A nanobody against a Parabacteroides DUF4494 protein

The surface covered by this nanobody was a largely helical face of a DUF4494 domain-containing protein from Parabacteroides, together with adjoining loops and a little strand. It mixed nonpolar side chains, including proline, phenylalanine and methionine, with charged aspartates and arginines.

Target sequence: MNEITKSFELISIKNNHLKTRYEENVFATNDTHVITYENTAPIHPDLFNSMQRLTTHVAAITGMMIFDDNIRVGGFQRQNIGDAQLVTIYAYIILSAANRKKAEDTEPKTTGNMAVRLYIGRDEYPDIDLLLEDLSQCEREANLYISQGKSFAQEKSIKLDNEDMNLLNPAA

Starting nanobody: QVQLVESGGGLVRTGGSLRLSCAASGSIYGYFSMKWYRQAPGLQREWIATISRIARPPYASSVEGRFTGSRENEETVYLYLNNLEPEDTAVYYCEVFVPWFEEVYWGQGTQVTVSS

Predicted starting complex, target first:
Amino acid sequence: MNEITKSFELISIKNNHLKTRYEENVFATNDTHVITYENTAPIHPDLFNSMQRLTTHVAAITGMMIFDDNIRVGGFQRQNIGDAQLVTIYAYIILSAANRKKAEDTEPKTTGNMAVRLYIGRDEYPDIDLLLEDLSQCEREANLYISQGKSFAQEKSIKLDNEDMNLLNPAA
Amino acid sequence: QVQLVESGGGLVRTGGSLRLSCAASGSIYGYFSMKWYRQAPGLQREWIATISRIARPPYASSVEGRFTGSRENEETVYLYLNNLEPEDTAVYYCEVFVPWFEEVYWGQGTQVTVSS
């Protein structure tokens, strides 16, 4: 049985779309394919939420835990550098008028992107195992988007066609 | 939309202990850190703890060492209140921010009263 596993280098959900770069190894030929993927279908809430699980790590690493509700993560990158792996998490801060009245529907101002870097296996981070698990969950959701068309638009279409609602339940 | 329900408050004597809980319901496309606040009469709400997914929750200095937060699952967190003093008398609230909706949700609060 041939098994193709994606090795993600970059995952970005900027503008509510998936952009990613990953490698696949085709077992039968032993070839490695490098793919840059971008699609305009809106991301599924599960992909968005998996990415926002990273905000806890950004807050912990940067010492901003009291402001974690204002942190958003738009993507991350994995890079192999020698025997180490550098993880870069791209985040920004919502400079929100948290008590802004609903009469204004403008988007809140944000900081520019900041890059939070961690060398896996070299830098000390107490919750490293949870971080690695959270990165893997983002990669699983990105894979579902790519391989199965798991997008917000598909979830809406499934509801209209009376398909299995369990695909729409994030707890499944 | 999300509903939060706090429970476990009550009347307790100085030095006593209580366990508060906060349960979220009304399914969400969100993932959230759940936070504990308290509000004593005539004062502003005070942040106490953030119960996130990391192993050691941050606490306000006023309760560090006495209060311990934990998370049962994605929808339920606890706050263990130990060595209670009359100054801990307040309504205790839980709060969650849901990034998918860009909205903050609050519970209605649970009263903790510590008698001398």

All structures and binding outcomes described here came from computation, and none was measured. Residues are numbered sequentially along each chain, without an antibody numbering scheme. Each mutant was built on the current lead, initially the starting nanobody, and compared with it.

1. The first mutant had aspartate in place of Ser52 in CDR2 and leucine in place of Trp100 in CDR3, and predicted affinity stayed about level. The serine had only grazed the target's Thr56 and Met65. The aspartate packed against and hydrogen-bonded to Thr56, but brought its negative charge near target Asp68, which may have offset that gain. Leucine covered target Pro45 and Phe48 as tryptophan had. Neither substitution was kept.

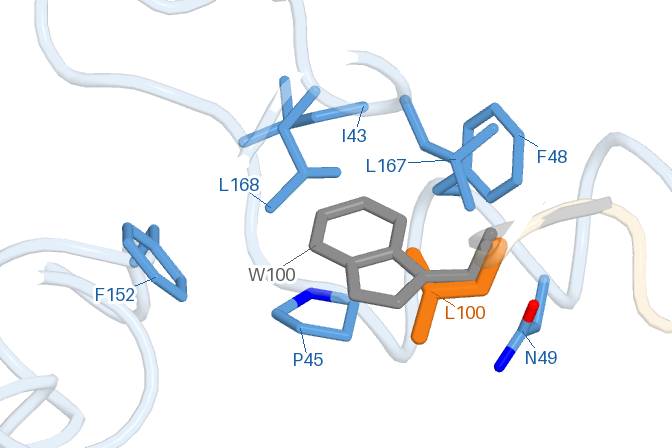
Leucine (orange) in place of Trp100 (gray), with target residues including Pro45 and Phe48 in blue. Throughout, dashed lines are the polar contacts of just the one model drawn; a bond that most other predictions lack is treated as absent in the text.

2. With tryptophan in place of Tyr31 in CDR1 and glutamate in place of Phe97 in CDR3, the modelled interaction got weaker. Neither side chain at position 31 held a steady contact. Phe97 had rested against the target's Asp69 and Arg72, whereas glutamate formed a salt bridge to Arg72 and sat close to the like-charged Asp69. The binder's Glu102 also lost its own bridge to Arg72, so the mutant appeared to give up aromatic packing merely to exchange one ion pair for another.

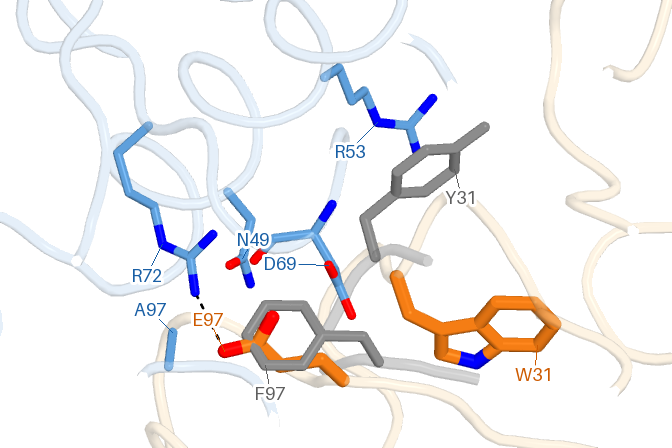
Glutamate in place of Phe97 and tryptophan in place of Tyr31, with target Asn49, Arg53, Asp69 and Arg72.

3. Glutamine in place of Gly30 in CDR1 and glutamate in place of Arg53 in CDR2 lowered predicted affinity. The binder's Arg53 had lain against the target's own Arg53, despite their like charges, while packing on target Leu130 and pairing with Asp134. Glutamate paired with the target arginine but lost those other contacts, and Gln30 made a backbone hydrogen bond to the same arginine. The pose shifted, separating binder Ser33 from target Asp68 and binder Glu74 from target Arg53. Relieving the repulsion apparently did not repay these losses.

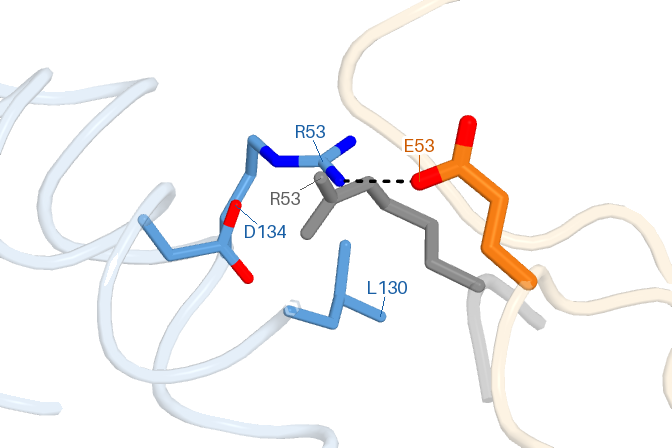
Glutamate in place of binder Arg53, beside target Arg53, Leu130 and Asp134.

4. Valine in place of Ile54 in CDR2, with lysine in place of Glu102 in CDR3, left the modelled interaction much as it was. The smaller valine preserved the packing on target Thr56, Met65 and Asp127 and added Ala60. Lysine gave up the salt bridge to target Arg72 and found no steady partner, suggesting that the bridge was either dispensable or compensated by valine. The current lead remained.

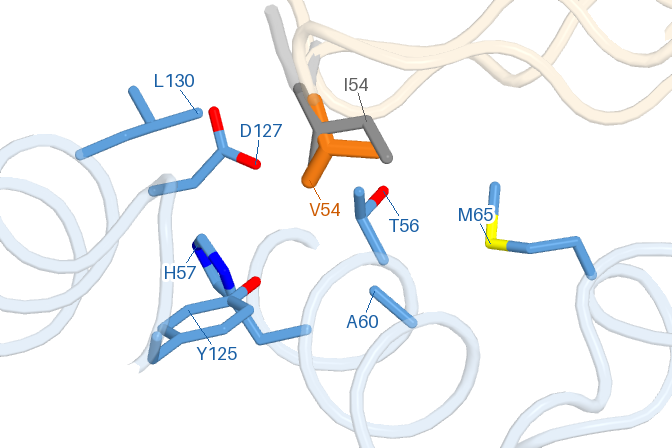
Valine in place of Ile54, among target Thr56, Ala60, Met65 and Asp127.

5. The next mutant carried histidine in place of Tyr29 in CDR1 and phenylalanine in place of Trp100. Predicted affinity hardly moved, and the pair was not retained. Histidine lost the tyrosine's contact with target Pro45, while phenylalanine still lay on Pro45 and Phe48. That nonpolar patch seemed able to accept a smaller ring.

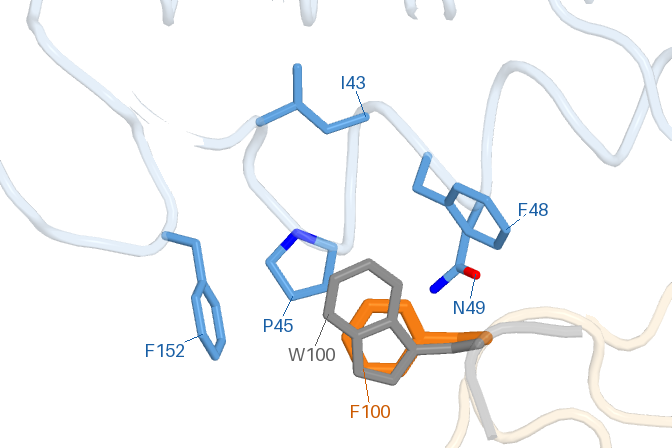
Phenylalanine in place of Trp100, near target Ile43, Pro45 and Phe48.

6. Leucine in place of Pro99 and phenylalanine in place of Trp100, neighbors in CDR3, made no appreciable difference to predicted affinity. Leucine kept the proline's contacts with target Phe48 and Gln52 and reached Arg72, and binder Tyr29 gained packing on target Asn49. This time, however, Phe100 had no steady contact, so gains and losses may have balanced. The current lead was unchanged.

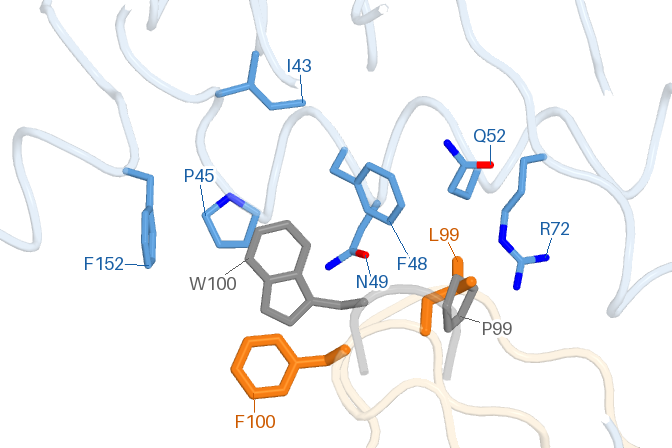
Leucine in place of Pro99 and phenylalanine in place of Trp100, with target Pro45, Phe48, Gln52 and Arg72.

7. With tyrosine in place of Lys35 in CDR1 and valine in place of Arg53, predicted affinity fell sharply. The lysine had formed salt bridges to target Asp68 and Asp69, and the arginine to Asp134. The mutant could not be placed reliably on the target, so its contacts were unknown. Removing positive charge opposite both acidic sites was a plausible cause, though the share of each substitution could not be separated.

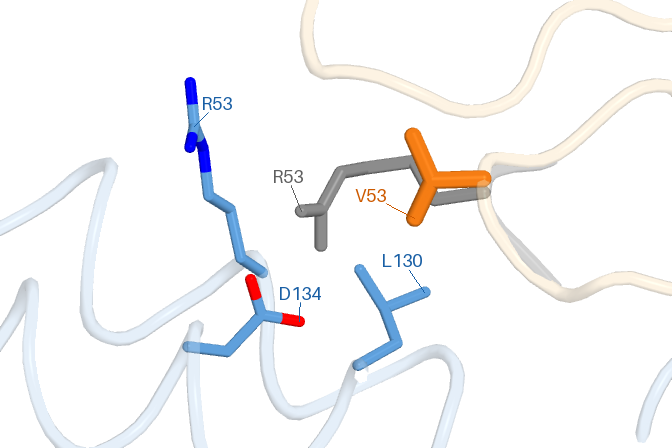
Valine in place of binder Arg53, laid onto the current lead's pose beside target Arg53, Leu130 and Asp134.

8. Histidine in place of Arg53 and glutamate in place of Ala55, both in CDR2, gave a modelled interaction of similar strength and were not kept. Histidine packed against target Arg53, Thr56 and Leu130 and replaced the salt bridge to Asp134 with a hydrogen bond. Being mostly neutral, it may also have eased repulsion from the target arginine. Glutamate brought a like charge near target Asp127 but retained the alanine's backbone hydrogen bond to it.

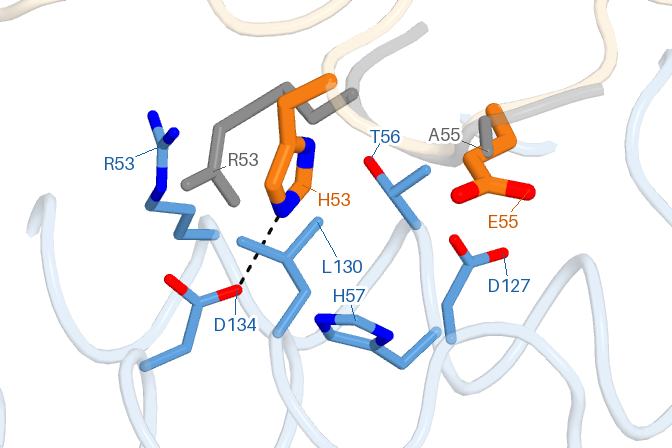
Histidine in place of Arg53 and glutamate in place of Ala55, with target Arg53, Asp127, Leu130 and Asp134.

9. With glutamate in place of Tyr29 and leucine in place of Trp100, predicted affinity rose, and this mutant became the current lead. Leucine preserved the packing on target Pro45 and Phe48. Glutamate lost the tyrosine's hold on Pro45 and only brushed target Asn49, while the binder's framework Glu74 lost its salt bridge to target Arg53. These contacts did not explain the gain. Leu100 had also appeared in the first mutant, which hinted at a role for Glu29, but neither was tested alone.

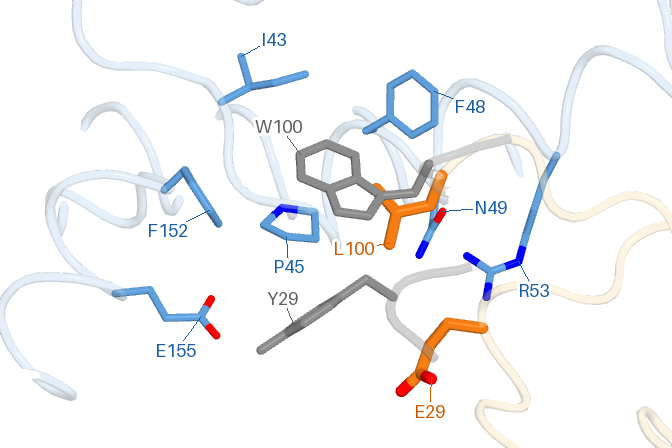
Leucine in place of Trp100 and glutamate in place of Tyr29, with target Pro45, Phe48, Asn49 and Arg53.

10. Proline in place of Thr50 in CDR2 and glutamine in place of Glu102 weakened the modelled interaction. Proline kept a glancing contact with target Met65 but lost the one with Asp68. Glutamine exchanged the salt bridge to target Arg72 for light contacts with Arg72, Ile94 and Pro108. In CDR1, Tyr31 took over from Phe32 against target Asn49, Gln52 and Arg53. Since the bridge had been lost without net cost in the fourth mutant, backbone strain from proline or this rearrangement may have mattered more.

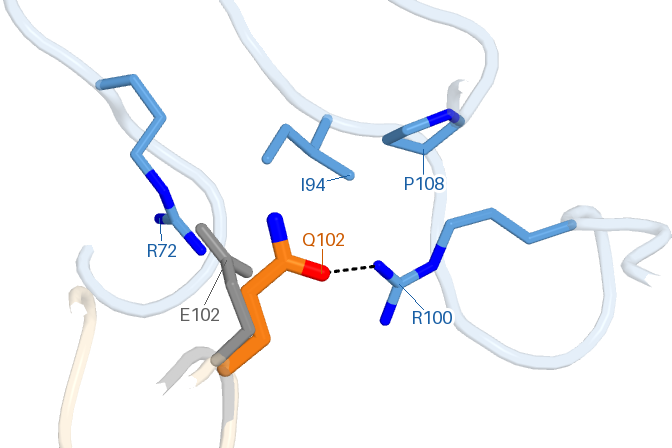
Glutamine in place of Glu102, near target Arg72, Ile94 and Pro108.

11. Aspartate went in place of Pro58 in CDR2 and alanine in place of Pro99, and predicted affinity fell. Aspartate still lay against target Met65, and alanine against Phe48 and Gln52, although binder Phe32 lost its packing on target Asn49. With so little change in contacts, the cause was uncertain. A carboxylate is a poor partner for methionine, and removing the prolines may have loosened both loops.

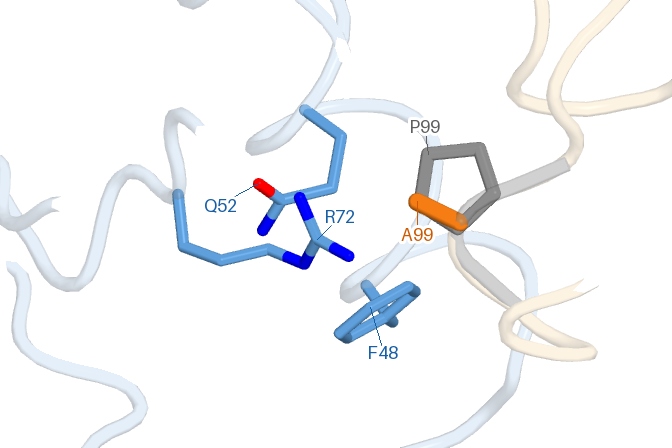
Alanine in place of Pro99, with target Phe48, Gln52 and Arg72.

12. Leucine in place of Gly30 and phenylalanine in place of Tyr31 made the modelled interaction stronger, and both joined Glu29 and Leu100 in the current lead. Neither original residue had made steady contact; now Leu30 just reached target Asn49, and Phe31 still had no lasting partner. Over in CDR2, Ile54 gained packing on target His57 and Ala60 and left Met65. The benefit may therefore have been indirect, perhaps through a less flexible CDR1 that seated the nanobody differently.

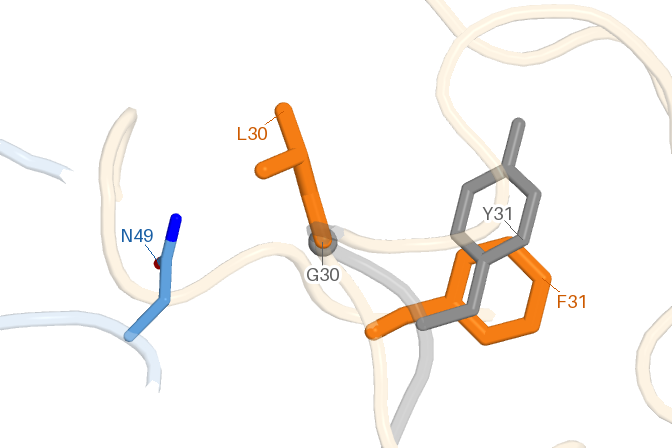
Leucine in place of Gly30 and phenylalanine in place of Tyr31, with target Asn49.

13. A mutant with tyrosine in place of Arg53 and lysine in place of Arg56, both in CDR2, had lower predicted affinity. Position 56 made no steady contact either way. Tyrosine packed on target Arg53 and hydrogen-bonded to its backbone and to Asp134, but the salt bridge and the packing on target Leu130 disappeared. Binder Ile54 also left target Ala60. Hydrogen bonds alone seemed insufficient to cover those losses.

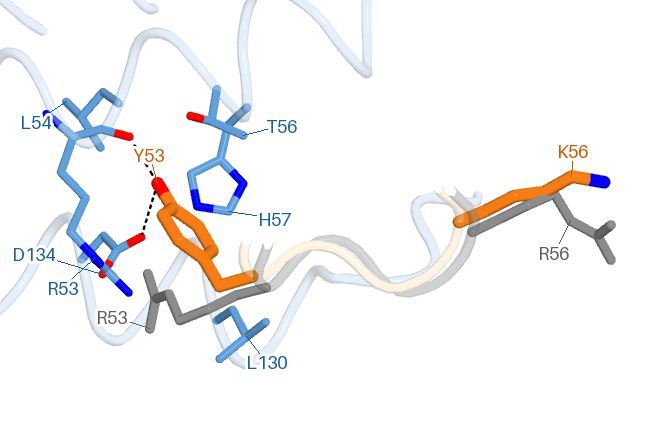
Tyrosine in place of Arg53 and lysine in place of Arg56, with target Arg53, Leu130 and Asp134.

14. When tyrosine in place of Arg53 was paired with lysine in place of Pro99, the modelled interaction got weaker. Here tyrosine packed on target Arg53 and Leu130 but made no bond to Asp134. Lysine kept the proline's contacts, added packing on target Asp69 and Arg72, and hydrogen-bonded to Thr55 and the backbones of Asp68 and Ile71. However, its charge sat near Arg72, binder Phe97 lost contact with that arginine, and binder Ile54 left target His57 and Ala60. These costs probably outweighed the new bonds.

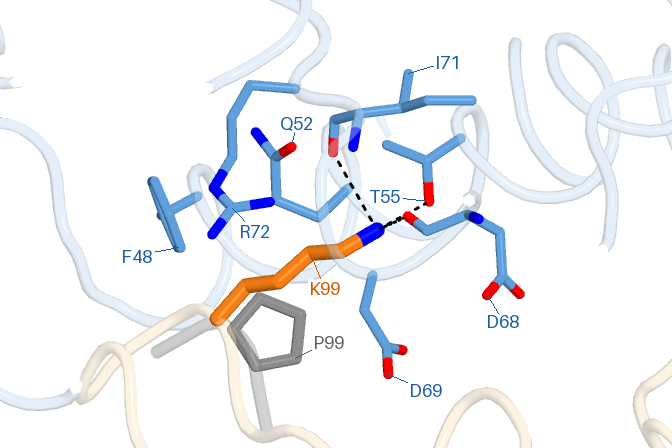
Lysine in place of Pro99, among target Phe48, Gln52, Thr55, Asp68, Asp69, Ile71 and Arg72.

15. Aspartate in place of Phe32 in CDR1 and isoleucine in place of Leu100 brought predicted affinity down. The phenyl ring had spread across target Asn49, Gln52 and Arg53, whereas the short aspartate only skimmed Arg53 and Thr56. Binder Ser33 lost its hydrogen bond to target Asp68, and binder Ile54 its packing on His57 and Ala60. Isoleucine still covered target Pro45 and Phe48, making loss of the ring the likelier cause.

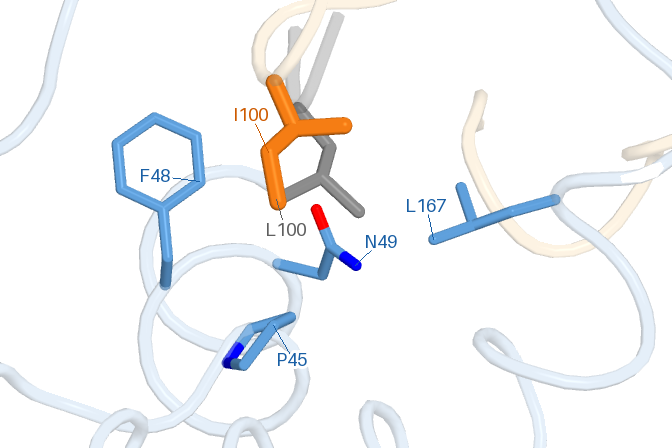
Isoleucine in place of Leu100, near target Pro45, Phe48, Asn49 and Leu167.

The best design overall was the twelfth mutant, carrying Glu29, Leu30, Phe31 and Leu100. Its predicted affinity was far above that of the starting nanobody, and its interface was modelled with confidence.

Final sequence: QVQLVESGGGLVRTGGSLRLSCAASGSIELFFSMKWYRQAPGLQREWIATISRIARPPYASSVEGRFTGSRENEETVYLYLNNLEPEDTAVYYCEVFVPLFEEVYWGQGTQVTVSS

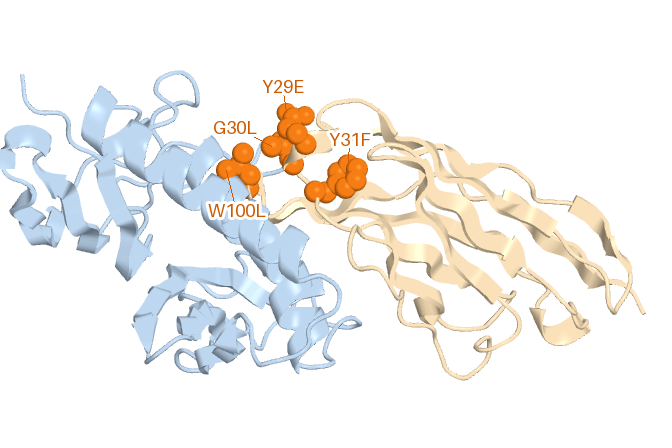
The whole final complex, with the target pale blue, the nanobody pale orange and the side chains that differ from the start as orange spheres.

Taken together, the predictions favored positive charge opposite the target's aspartates: binder Lys35 against Asp68 and Asp69, and binder Arg53 against Asp134. Histidine, which kept both Leu130 packing and a bond to Asp134, was the only replacement at position 53 in a mutant that held level. Hydrogen bonds from binder Ser33 to Asp68 and from the Ala55 backbone to Asp127 added polar support.

Around these, the models favored nonpolar binder side chains: Phe32 across target Asn49, Gln52 and Arg53, isoleucine or valine at 54 near Thr56 and Ala60, Pro58 on Met65, Phe97 on Asp69 and Arg72, proline or leucine at 99 on Phe48, and a hydrophobic residue such as leucine at 100 on Pro45 and Phe48. Binder Trp47 and Phe101 also covered target Ile66 and Leu167, respectively. The favored CDR1 carried Glu29, Leu30 and Phe31, despite their scant direct contact. Because substitutions came in pairs, the cautions remained inferences, but the predictions argued against removing the positive charges at 35 and 53 together, against acidic residues at 32, 53, 58 or 97, and against proline at 50, tyrosine at 53 or lysine at 99.